Student: The target is a tail assembly chaperone from Bifidobacterium: MAEPDYKPVEIQLDDTPDLPDVHLDVLGMKLDLPNLNSAELPLEVVQAVLLIKSKTVLDDTTAFQATSVFLAYFEHERPNFWAKLKTTDRPIAWINATVKAWAEQSGIDPKSVS

The starting design is a nanobody: QVQLVETGGGLVQAGGSLRLSCAASGRISSGYARAWFRQAPGTEREFVALIFPDGRAYYADSVKGRFVISRDNDKNMAYLQMNSLKSEDTAIYYCGALSFRKGWGGGDDGDDDYWGQGTQVTVSS

The two are predicted to dock like this:
Amino acid sequence: MAEPDYKPVEIQLDDTPDLPDVHLDVLGMKLDLPNLNSAELPLEVVQAVLLIKSKTVLDDTTAFQATSVFLAYFEHERPNFWAKLKTTDRPIAWINATVKAWAEQSGIDPKSVS
Amino acid sequence: QVQLVETGGGLVQAGGSLRLSCAASGRISSGYARAWFRQAPGTEREFVALIFPDGRAYYADSVKGRFVISRDNDKNMAYLQMNSLKSEDTAIYYCGALSFRKGWGGGDDGDDDYWGQGTQVTVSS
């Protein structure tokens, strides 16, 4: 019986490029966010964005869990924006729309060309 | 198709308590957030409280520590316990069911958000 020819590839990490911040205007507030491809963000935020984008049909459980991550991020890292969200009658839709724009401006939406 | 109805509003003295209830007439997924908003005359509707499917709750700064939102998914109910009421709490209170799928666009937004017709809460001095 022939043995498989194992030739491992040694993995090395390239430097992460210094990517420009994302600048949004949400509810009349200027919101400056790190690029989602940068190393500055908690991994769970990036994972939540990618999970949303991986779904052909977004189910309630995935959407709820992702929004929970985004809200926790804004509550901790952008408390003035979170305070602004609490003045609206649709804070969930505003969180999600903000993250969608954040992802688009970070270049994460592969279908945004044309 | 889905209608939300608030009950429990009324007149109460400052320092008093009220409990609002929100019933739904149809299917609301347990994956929806449940919420309370209020509107006083001459103002825009403002956020009061929000509760996630896992029970995590969020409050406007003006009511934090005085109001408690809760939900009963089996009975399709949401509640707002209002304690230590102030004259500034006088408003029409609306319950809502908010979809976590709203705001993503692309035609897969799921069902719309739902709102009740409101119940008056009046706090006298």
């Amino acid at each position: 019986m022939a043995e498989p020819d194992y030739k491992p590839v040694e993995i090395q990490l390239d430097d992460t490029p210094d990517l420009p911040d994302v600048h949004l205007d949400v509810l009349g507030m200027k919101l400056d966010l790190p690029n989602l491809n940068s190393a500055e963000l908690p991994l769970e935020v990036v994972q939540a964005v990618l999970l949303i984008k991986s779904k052909t049909v977004l189910d309630d459980t995935t959407a709820f869990q992702a929004t929970s991550v985004f809200l926790a991020y804004f509550e901790h890292e952008r408390p003035n924006f979170w305070a602004k969200l609490k003045t609206t009658d649709r804070p969930i839709a505003w969180i999600n729309a903000t993250v969608k724009a954040w992802a688009e401006q970070s270049g994460i939406d592969p279908k945004s060309v044309s | 198709q889905v209608q939300l109805v608030e009950t429990g509003g009324g007149l109460v003295q400052a320092g008093g308590s009220l409990r609002l209830s929100c019933a739904a007439s149809g299917r609301i997924s347990s994956g929806y957030a449940r919420a309370w908003f209020r509107q006083a005359p001459g103002t825009e509707r403002e956020f009061v409280a929000l509760i996630f499917p896992d029970g995590r709750a969020y409050y406007a700064d003006s009511v934090k520590g005085r109001f408690v939102i809760s939900r009963d998914n089996d009975k399709n109910m949401a509640y707002l316990q209002m304690n230590s009421l102030k004259s500034e709490d006088t408003a029409i209170y609306y319950c809502g069911a908010l979809s976590f799928r709203k705001g993503w666009g692309g035609g897969d937004d799921g069902d719309d958000d739902y709102w009740g017709q409101g119940t008056q809460v009046t706090v006298s001095s």

How does it sit on the target?

Tutor: CDR3 lies against a largely hydrophobic helical surface. With each chain numbered sequentially, the binder's Phe100 rests on target Ala63, Phe64, Thr67 and Ile92, its Trp104 nestles among target residues including Ile52, Leu58 and Phe70, and its Arg101 forms a salt bridge with target Asp60. CDR2 covers target Phe64, Leu71 and Trp82, while the framework meets target Lys86 and Asp89. Every structure and effect here is a computed prediction, with nothing measured in a lab.

Student: What does L98Y+F100L do?

Tutor: It is strongly disfavored by the calculation. Leu100 keeps the same packing partners and Tyr98 gains a hydrogen bond to the backbone of target Asp89, but binder positions 100 and 102 lose their backbone hydrogen bonds to target Asn96, which may loosen the loop. The starting design remains the parent.

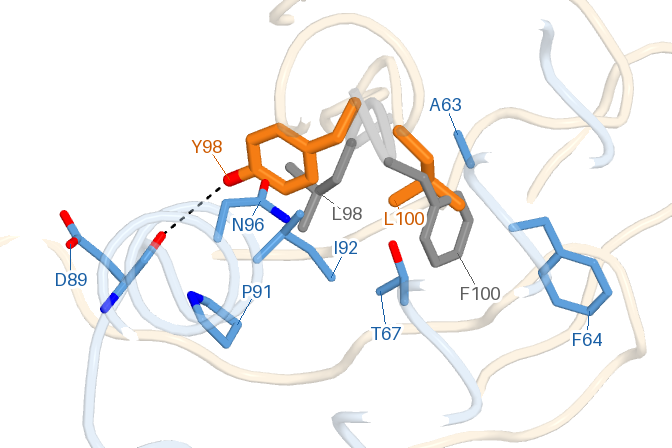
L98Y+F100L near target Phe64, Ile92 and Asn96, with old side chains gray, new ones orange and target residues blue. Only one of the repeated predictions is pictured each time, with dashes for its possible hydrogen bonds; the text follows the consensus of the predictions, so the two can differ.

Student: And R56F+L98Y+G103V?

Tutor: This design is predicted to bind far more weakly, and has no reliable pose. In the parent, Gly103 makes a backbone hydrogen bond with target Ala97. A branched valine may not fit that close approach, though the other mutations could contribute.

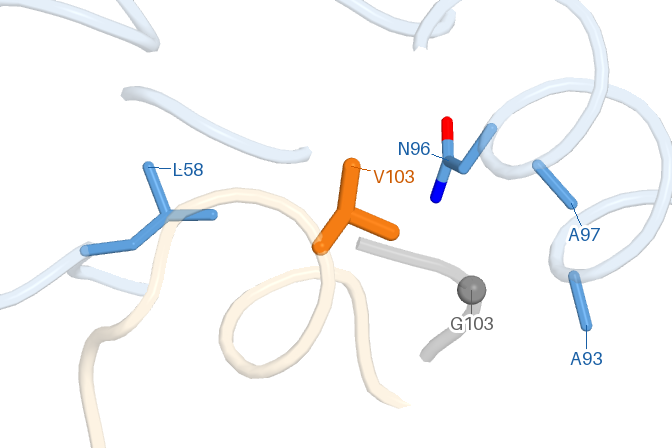
G103V laid onto the parent's pose, near target Ala93, Asn96 and Ala97.

Student: What about G31L+G103V?

Tutor: The modelled interaction gets much weaker, and the placement is again uncertain. The parent's Gly31 only grazes target Asp60 and Phe64. G103V is shared with the previous design, so suspicion falls there.

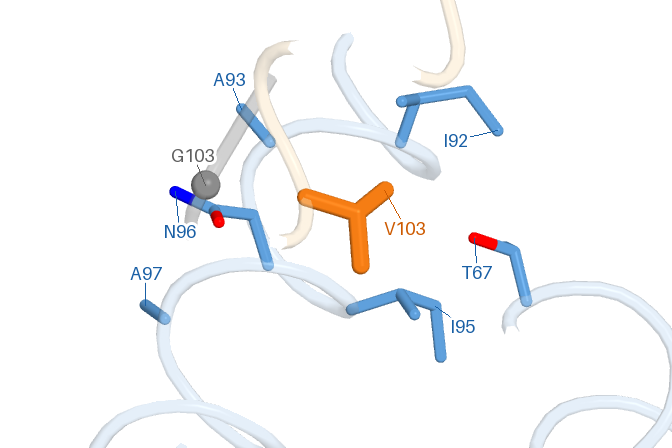
G103V among target Thr67, Ile92, Asn96 and Ala97.

Student: How does G31L+Y58F fare?

Tutor: It is predicted to bind more tightly and becomes the parent. Leu31 rests against target Asp60 and Thr61, surface that glycine hardly reaches, while Phe58 keeps tyrosine's contacts with target Leu71 and Trp82. The added CDR1 packing is a plausible reason, but removing the hydroxyl could also matter.

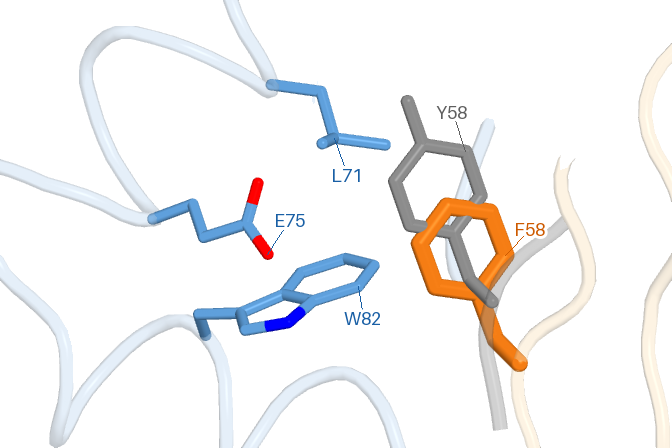
Y58F beside target Leu71, Glu75 and Trp82.

Student: What does R56F+L98Y do to this parent?

Tutor: It is predicted to impair binding greatly. Arg56 has no stable contact in the parent, and Phe56 merely brushes target Leu71. Tyr98, like leucine, only skims target Asp89 and Ile92. The binder's Arg101 loses its packing on target Leu58 but gains other contacts, so the size of the drop is unexplained.

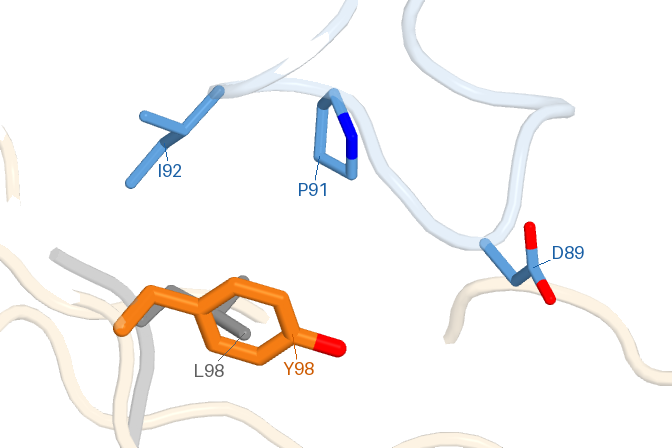
L98Y near target Asp89, Pro91 and Ile92.

Student: And R56F+G103V?

Tutor: The calculation strongly disfavors it, and no trustworthy pose emerges. Valine may again disturb the backbone pairing between binder Gly103 and target Ala97, although R56F cannot be cleared.

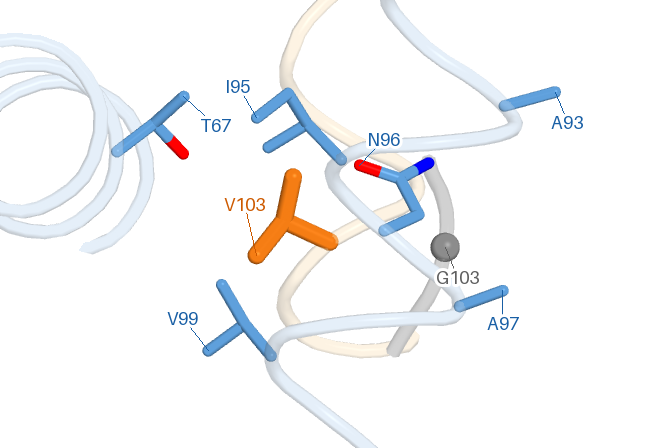
G103V near target Ala93, Ile95, Asn96 and Ala97.

Student: What does R56F+F100L do?

Tutor: It is predicted to impair binding severely. The smaller Leu100 keeps target Phe64 and Ile92 but loses Ala63 and Thr67, and the binder's Arg101 lets go of target Leu58. Phe56 only grazes target Ser68. Extra CDR2 packing apparently cannot offset a looser CDR3.

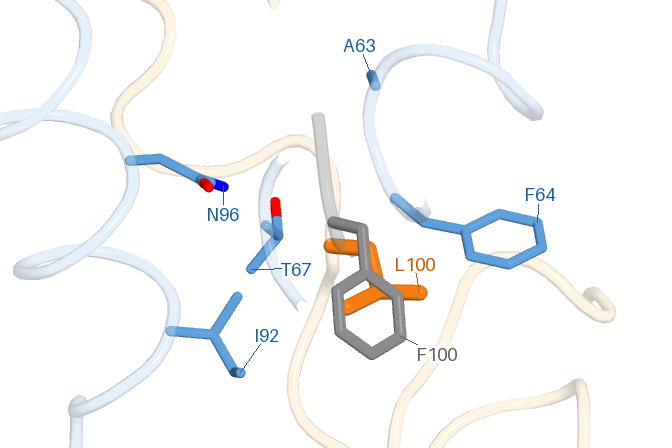
F100L against target Ala63, Phe64, Thr67 and Ile92.

Student: What happens with S29Y+G103P?

Tutor: Predicted binding is far weaker, with no dependable pose. Proline restricts the backbone and lacks an amide hydrogen, so it could disrupt the pairing between binder position 103 and target Ala97. Tyrosine also adds bulk where binder Ser29 lightly touches target Asp60.

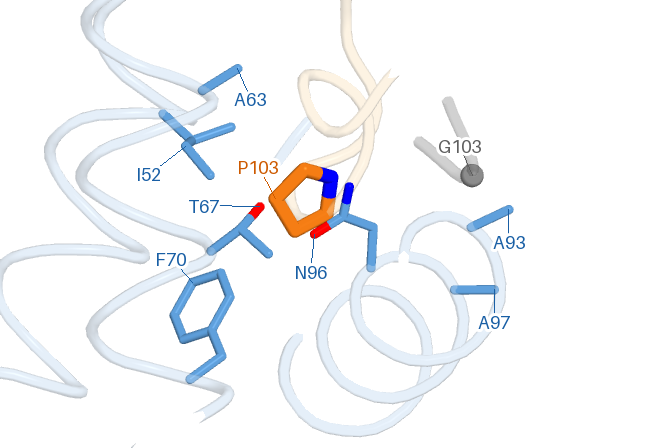
G103P laid onto the parent's pose, near target Ala93, Asn96 and Ala97.

Student: Now Y32E+K102L?

Tutor: The modelled interaction gets much weaker, and the pose is unresolved. Glu32 would put a negative charge near target Asp60, while K102L replaces a residue that lies against target Ala93 and bonds through its backbone to target Asn96. Either could be responsible.

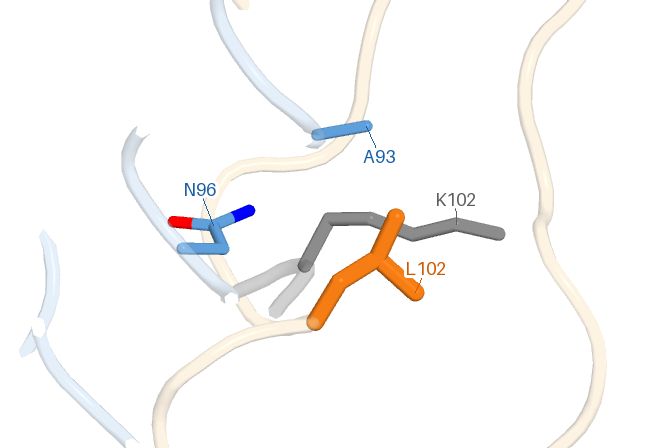
K102L beside target Ala93 and Asn96.

Student: What about A57T+L98Y+D112P?

Tutor: It is favored by the calculation and becomes the parent. Thr57 gains a backbone hydrogen bond to target Lys86, Tyr98 settles against target Ile92, and Pro112, like the aspartate it replaces, makes no lasting contact. The whole pose shifts: binder Phe47 moves from target Lys86 to Asp89 and Pro91, and binder Leu50 also reaches that proline. No single mutation can take the credit.

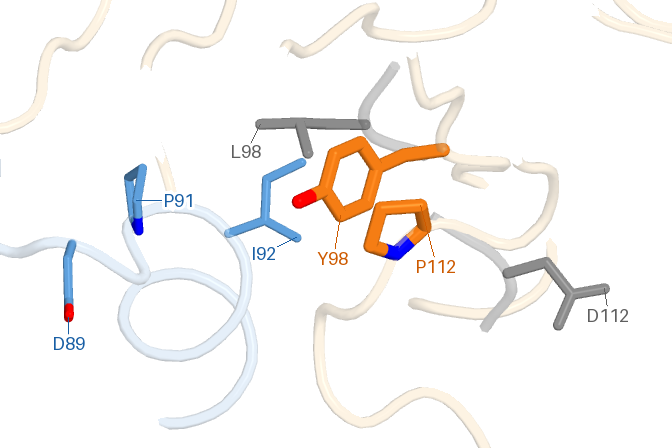
L98Y and D112P, with target Asp89, Pro91 and Ile92.

Student: How does R56S+Y59D compare?

Tutor: It is predicted to bind far more weakly. In the shifted pose, Arg56 lies along target Leu71, Ala72 and Trp82 and forms a salt bridge with target Glu75. The short serine loses all of this. Binder position 59 is marginal before and after, so losing arginine is the likelier cause.

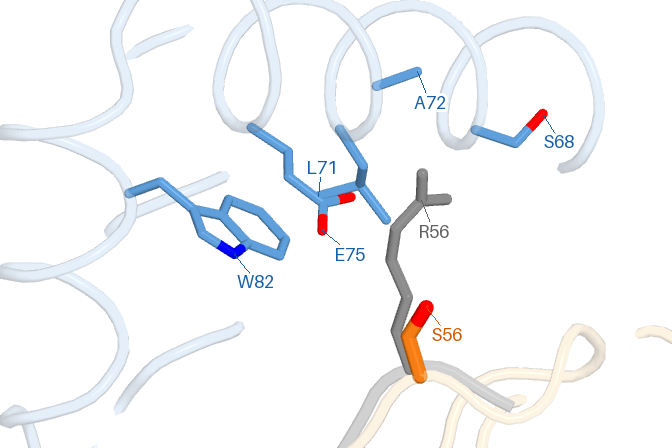
R56S near target Leu71, Ala72, Glu75 and Trp82.

Student: And L31M+Y32R?

Tutor: That pair is heavily disfavored and yields no reliable placement. Methionine may fit target Asp60 and Thr61 less well than Leu31 does, or Tyr32 may help shape CDR1. Putting a positive charge near target Asp60 is evidently not enough.

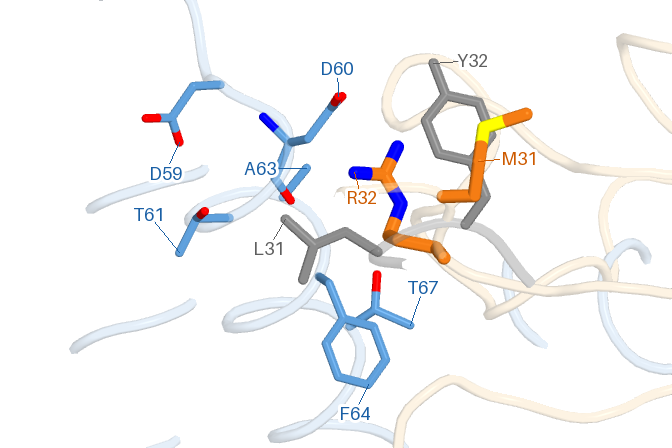
L31M+Y32R laid onto the parent's pose, near target Asp60, Thr61 and Phe64.

Student: What does Y98P+G105P+G106D do?

Tutor: The modelled interaction becomes far weaker. Pro98 still touches target Ile92, but Pro105 loses glycine's backbone hydrogen bond to target Ser112, and Asp106 finds no partner. The pose moves, costing CDR1 and CDR2 contacts. The prolines may force CDR3 into a less suitable shape.

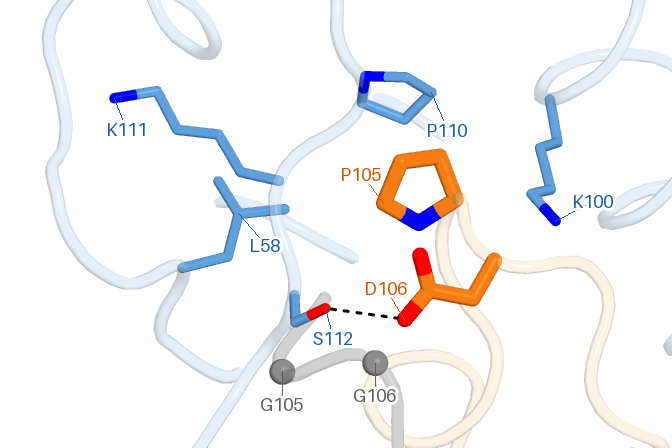
G105P and G106D near target Lys100, Lys111 and Ser112, with the parent laid onto the new pose.

Student: What about D54F+G106S?

Tutor: It is predicted to impair binding. Phe54 keeps target Phe64 and adds Ser68, while Ser106, like glycine, makes only glancing contacts. Further contacts appear elsewhere, so the contacts do not explain the decline.

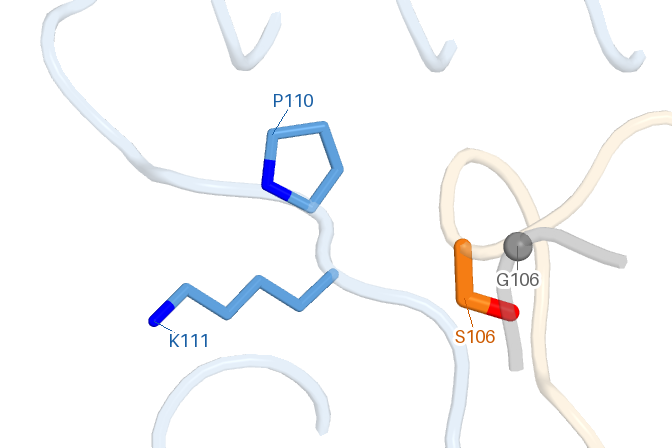
G106S beside target Pro110 and Lys111.

Student: And R56S+Y98L?

Tutor: The calculation disfavors it by a wide margin. Leu98 retains packing on target Ile92, but Ser56 again gives up the salt bridge to target Glu75 and the surrounding packing. Both designs with R56S fall sharply, suggesting that arginine matters in this pose.

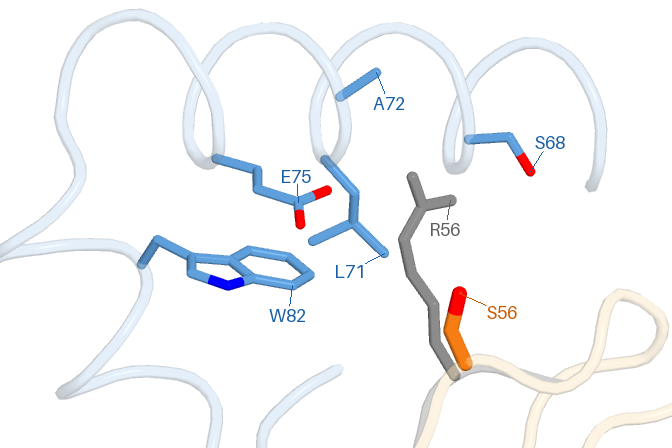
R56S with target Ser68, Leu71, Glu75 and Trp82.

Student: How does F100L+G103V fare?

Tutor: The modelled interaction gets stronger, and this design becomes the parent. Leu100 keeps target Ala63, Phe64 and Thr67. Gly103 has no stable contact in the shifted pose, whereas Val103 rests on target Ile92 and makes a backbone hydrogen bond to target Asn96. Binder Lys102 also bonds to that asparagine, and binder Ser99 to target Asp60. Both mutations appear in strongly disfavored designs earlier; the shift may have made room for valine, or the two may accommodate each other.

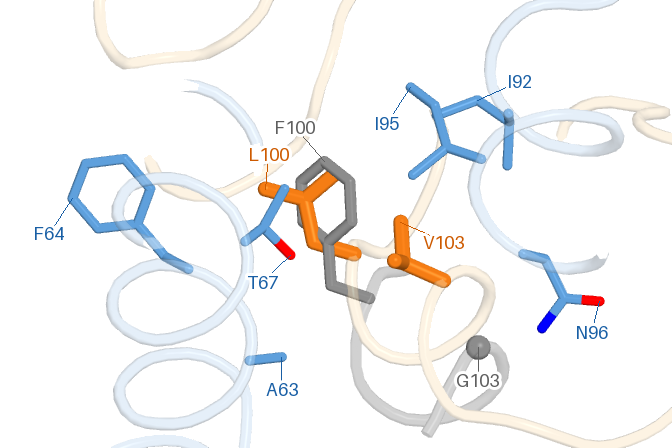
F100L+G103V among target Phe64, Thr67, Ile92 and Asn96.

Student: What happens with G105V+D109E?

Tutor: Predicted binding is about the same, so the parent stays. Val105 loses glycine's backbone hydrogen bond to target Asn96, and Glu109 loses a faint touch on target Arg90. Neither contact seems essential.

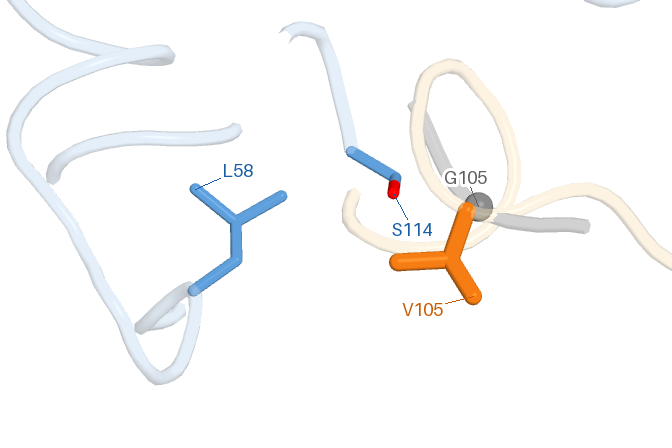
G105V near target Leu58 and Ser114.

Student: And L50G+G107R+G110D?

Tutor: It is predicted to bind more weakly. Gly50 loses leucine's packing on target Pro91 and Ile92, and hydrogen bonds to target Asp60, Ser68 and Asn96 disappear elsewhere. Asp110 gains a salt bridge with target Arg90, while Arg107 hardly engages. The new charge pair probably cannot repay those losses.

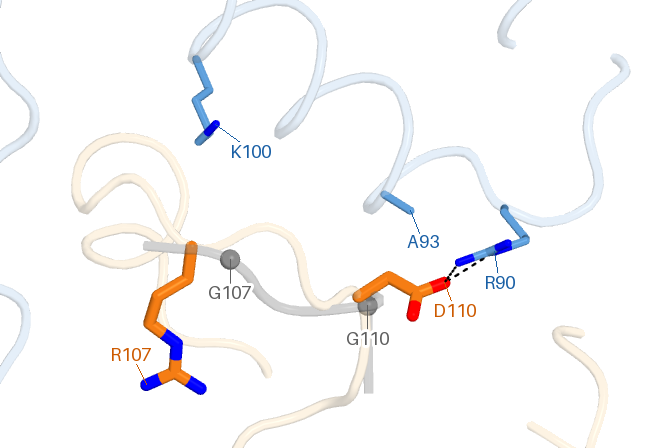
G107R and G110D near target Arg90, Ala93 and Lys100.

Student: What does Y32H+L100H do?

Tutor: It is predicted to impair binding greatly. His32 moves onto target Phe64 and Thr67, which binder position 100 abandons, leaving His100 against target Leu58 and Ala63. Binder Leu31 loses its packing altogether. The more polar histidines may cover this patch less well than the leucines.

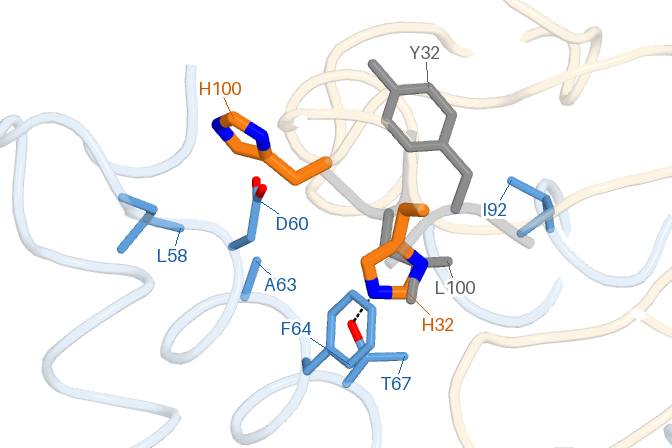
Y32H+L100H around target Leu58, Ala63, Phe64 and Thr67.

Student: Which design comes out best overall?

Tutor: The one carrying G31L+A57T+Y58F+L98Y+F100L+G103V+D112P, which has a confidently modelled interface and is predicted to bind far more tightly than the start: QVQLVETGGGLVQAGGSLRLSCAASGRISSLYARAWFRQAPGTEREFVALIFPDGRTFYADSVKGRFVISRDNDKNMAYLQMNSLKSEDTAIYYCGAYSLRKVWGGGDDGDPDYWGQGTQVTVSS

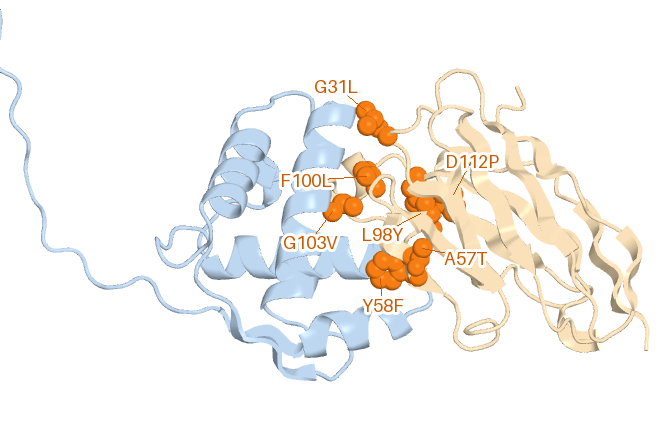
The final complex, with the target pale blue, the binder pale orange and side chains that differ from the start as orange spheres.

Student: What does this target want from a binder?

Tutor: The predictions favor hydrophobic cover over its helices, with charged partners at the edges. Binder Leu31 and Leu100 cover the area around target Phe64, and the large ring of binder Trp104 sits among target Ile52, Leu58 and Phe70. Binder Leu50, Phe52, Tyr98 and Val103 surround target Ile92, while binder Phe58 meets target Trp82. Arginines at binder positions 56 and 101 pair with target Glu75 and Asp60, and the CDR3 backbone bonds to target Asn96. The binder's Phe52, Arg101 and Trp104 are never mutated, so their importance is inferred from contacts alone.

The predictions disfavor designs that shrink binder positions 50 or 56, replace binder Tyr32 with a charged residue or histidine, or put proline in the contacting stretch of CDR3, though each of these comes with other mutations. Preferences also depend on context: Tyr98, Leu100 and Val103 in the binder are favored only in particular combinations, so a mutation deserves another look once the pose changes.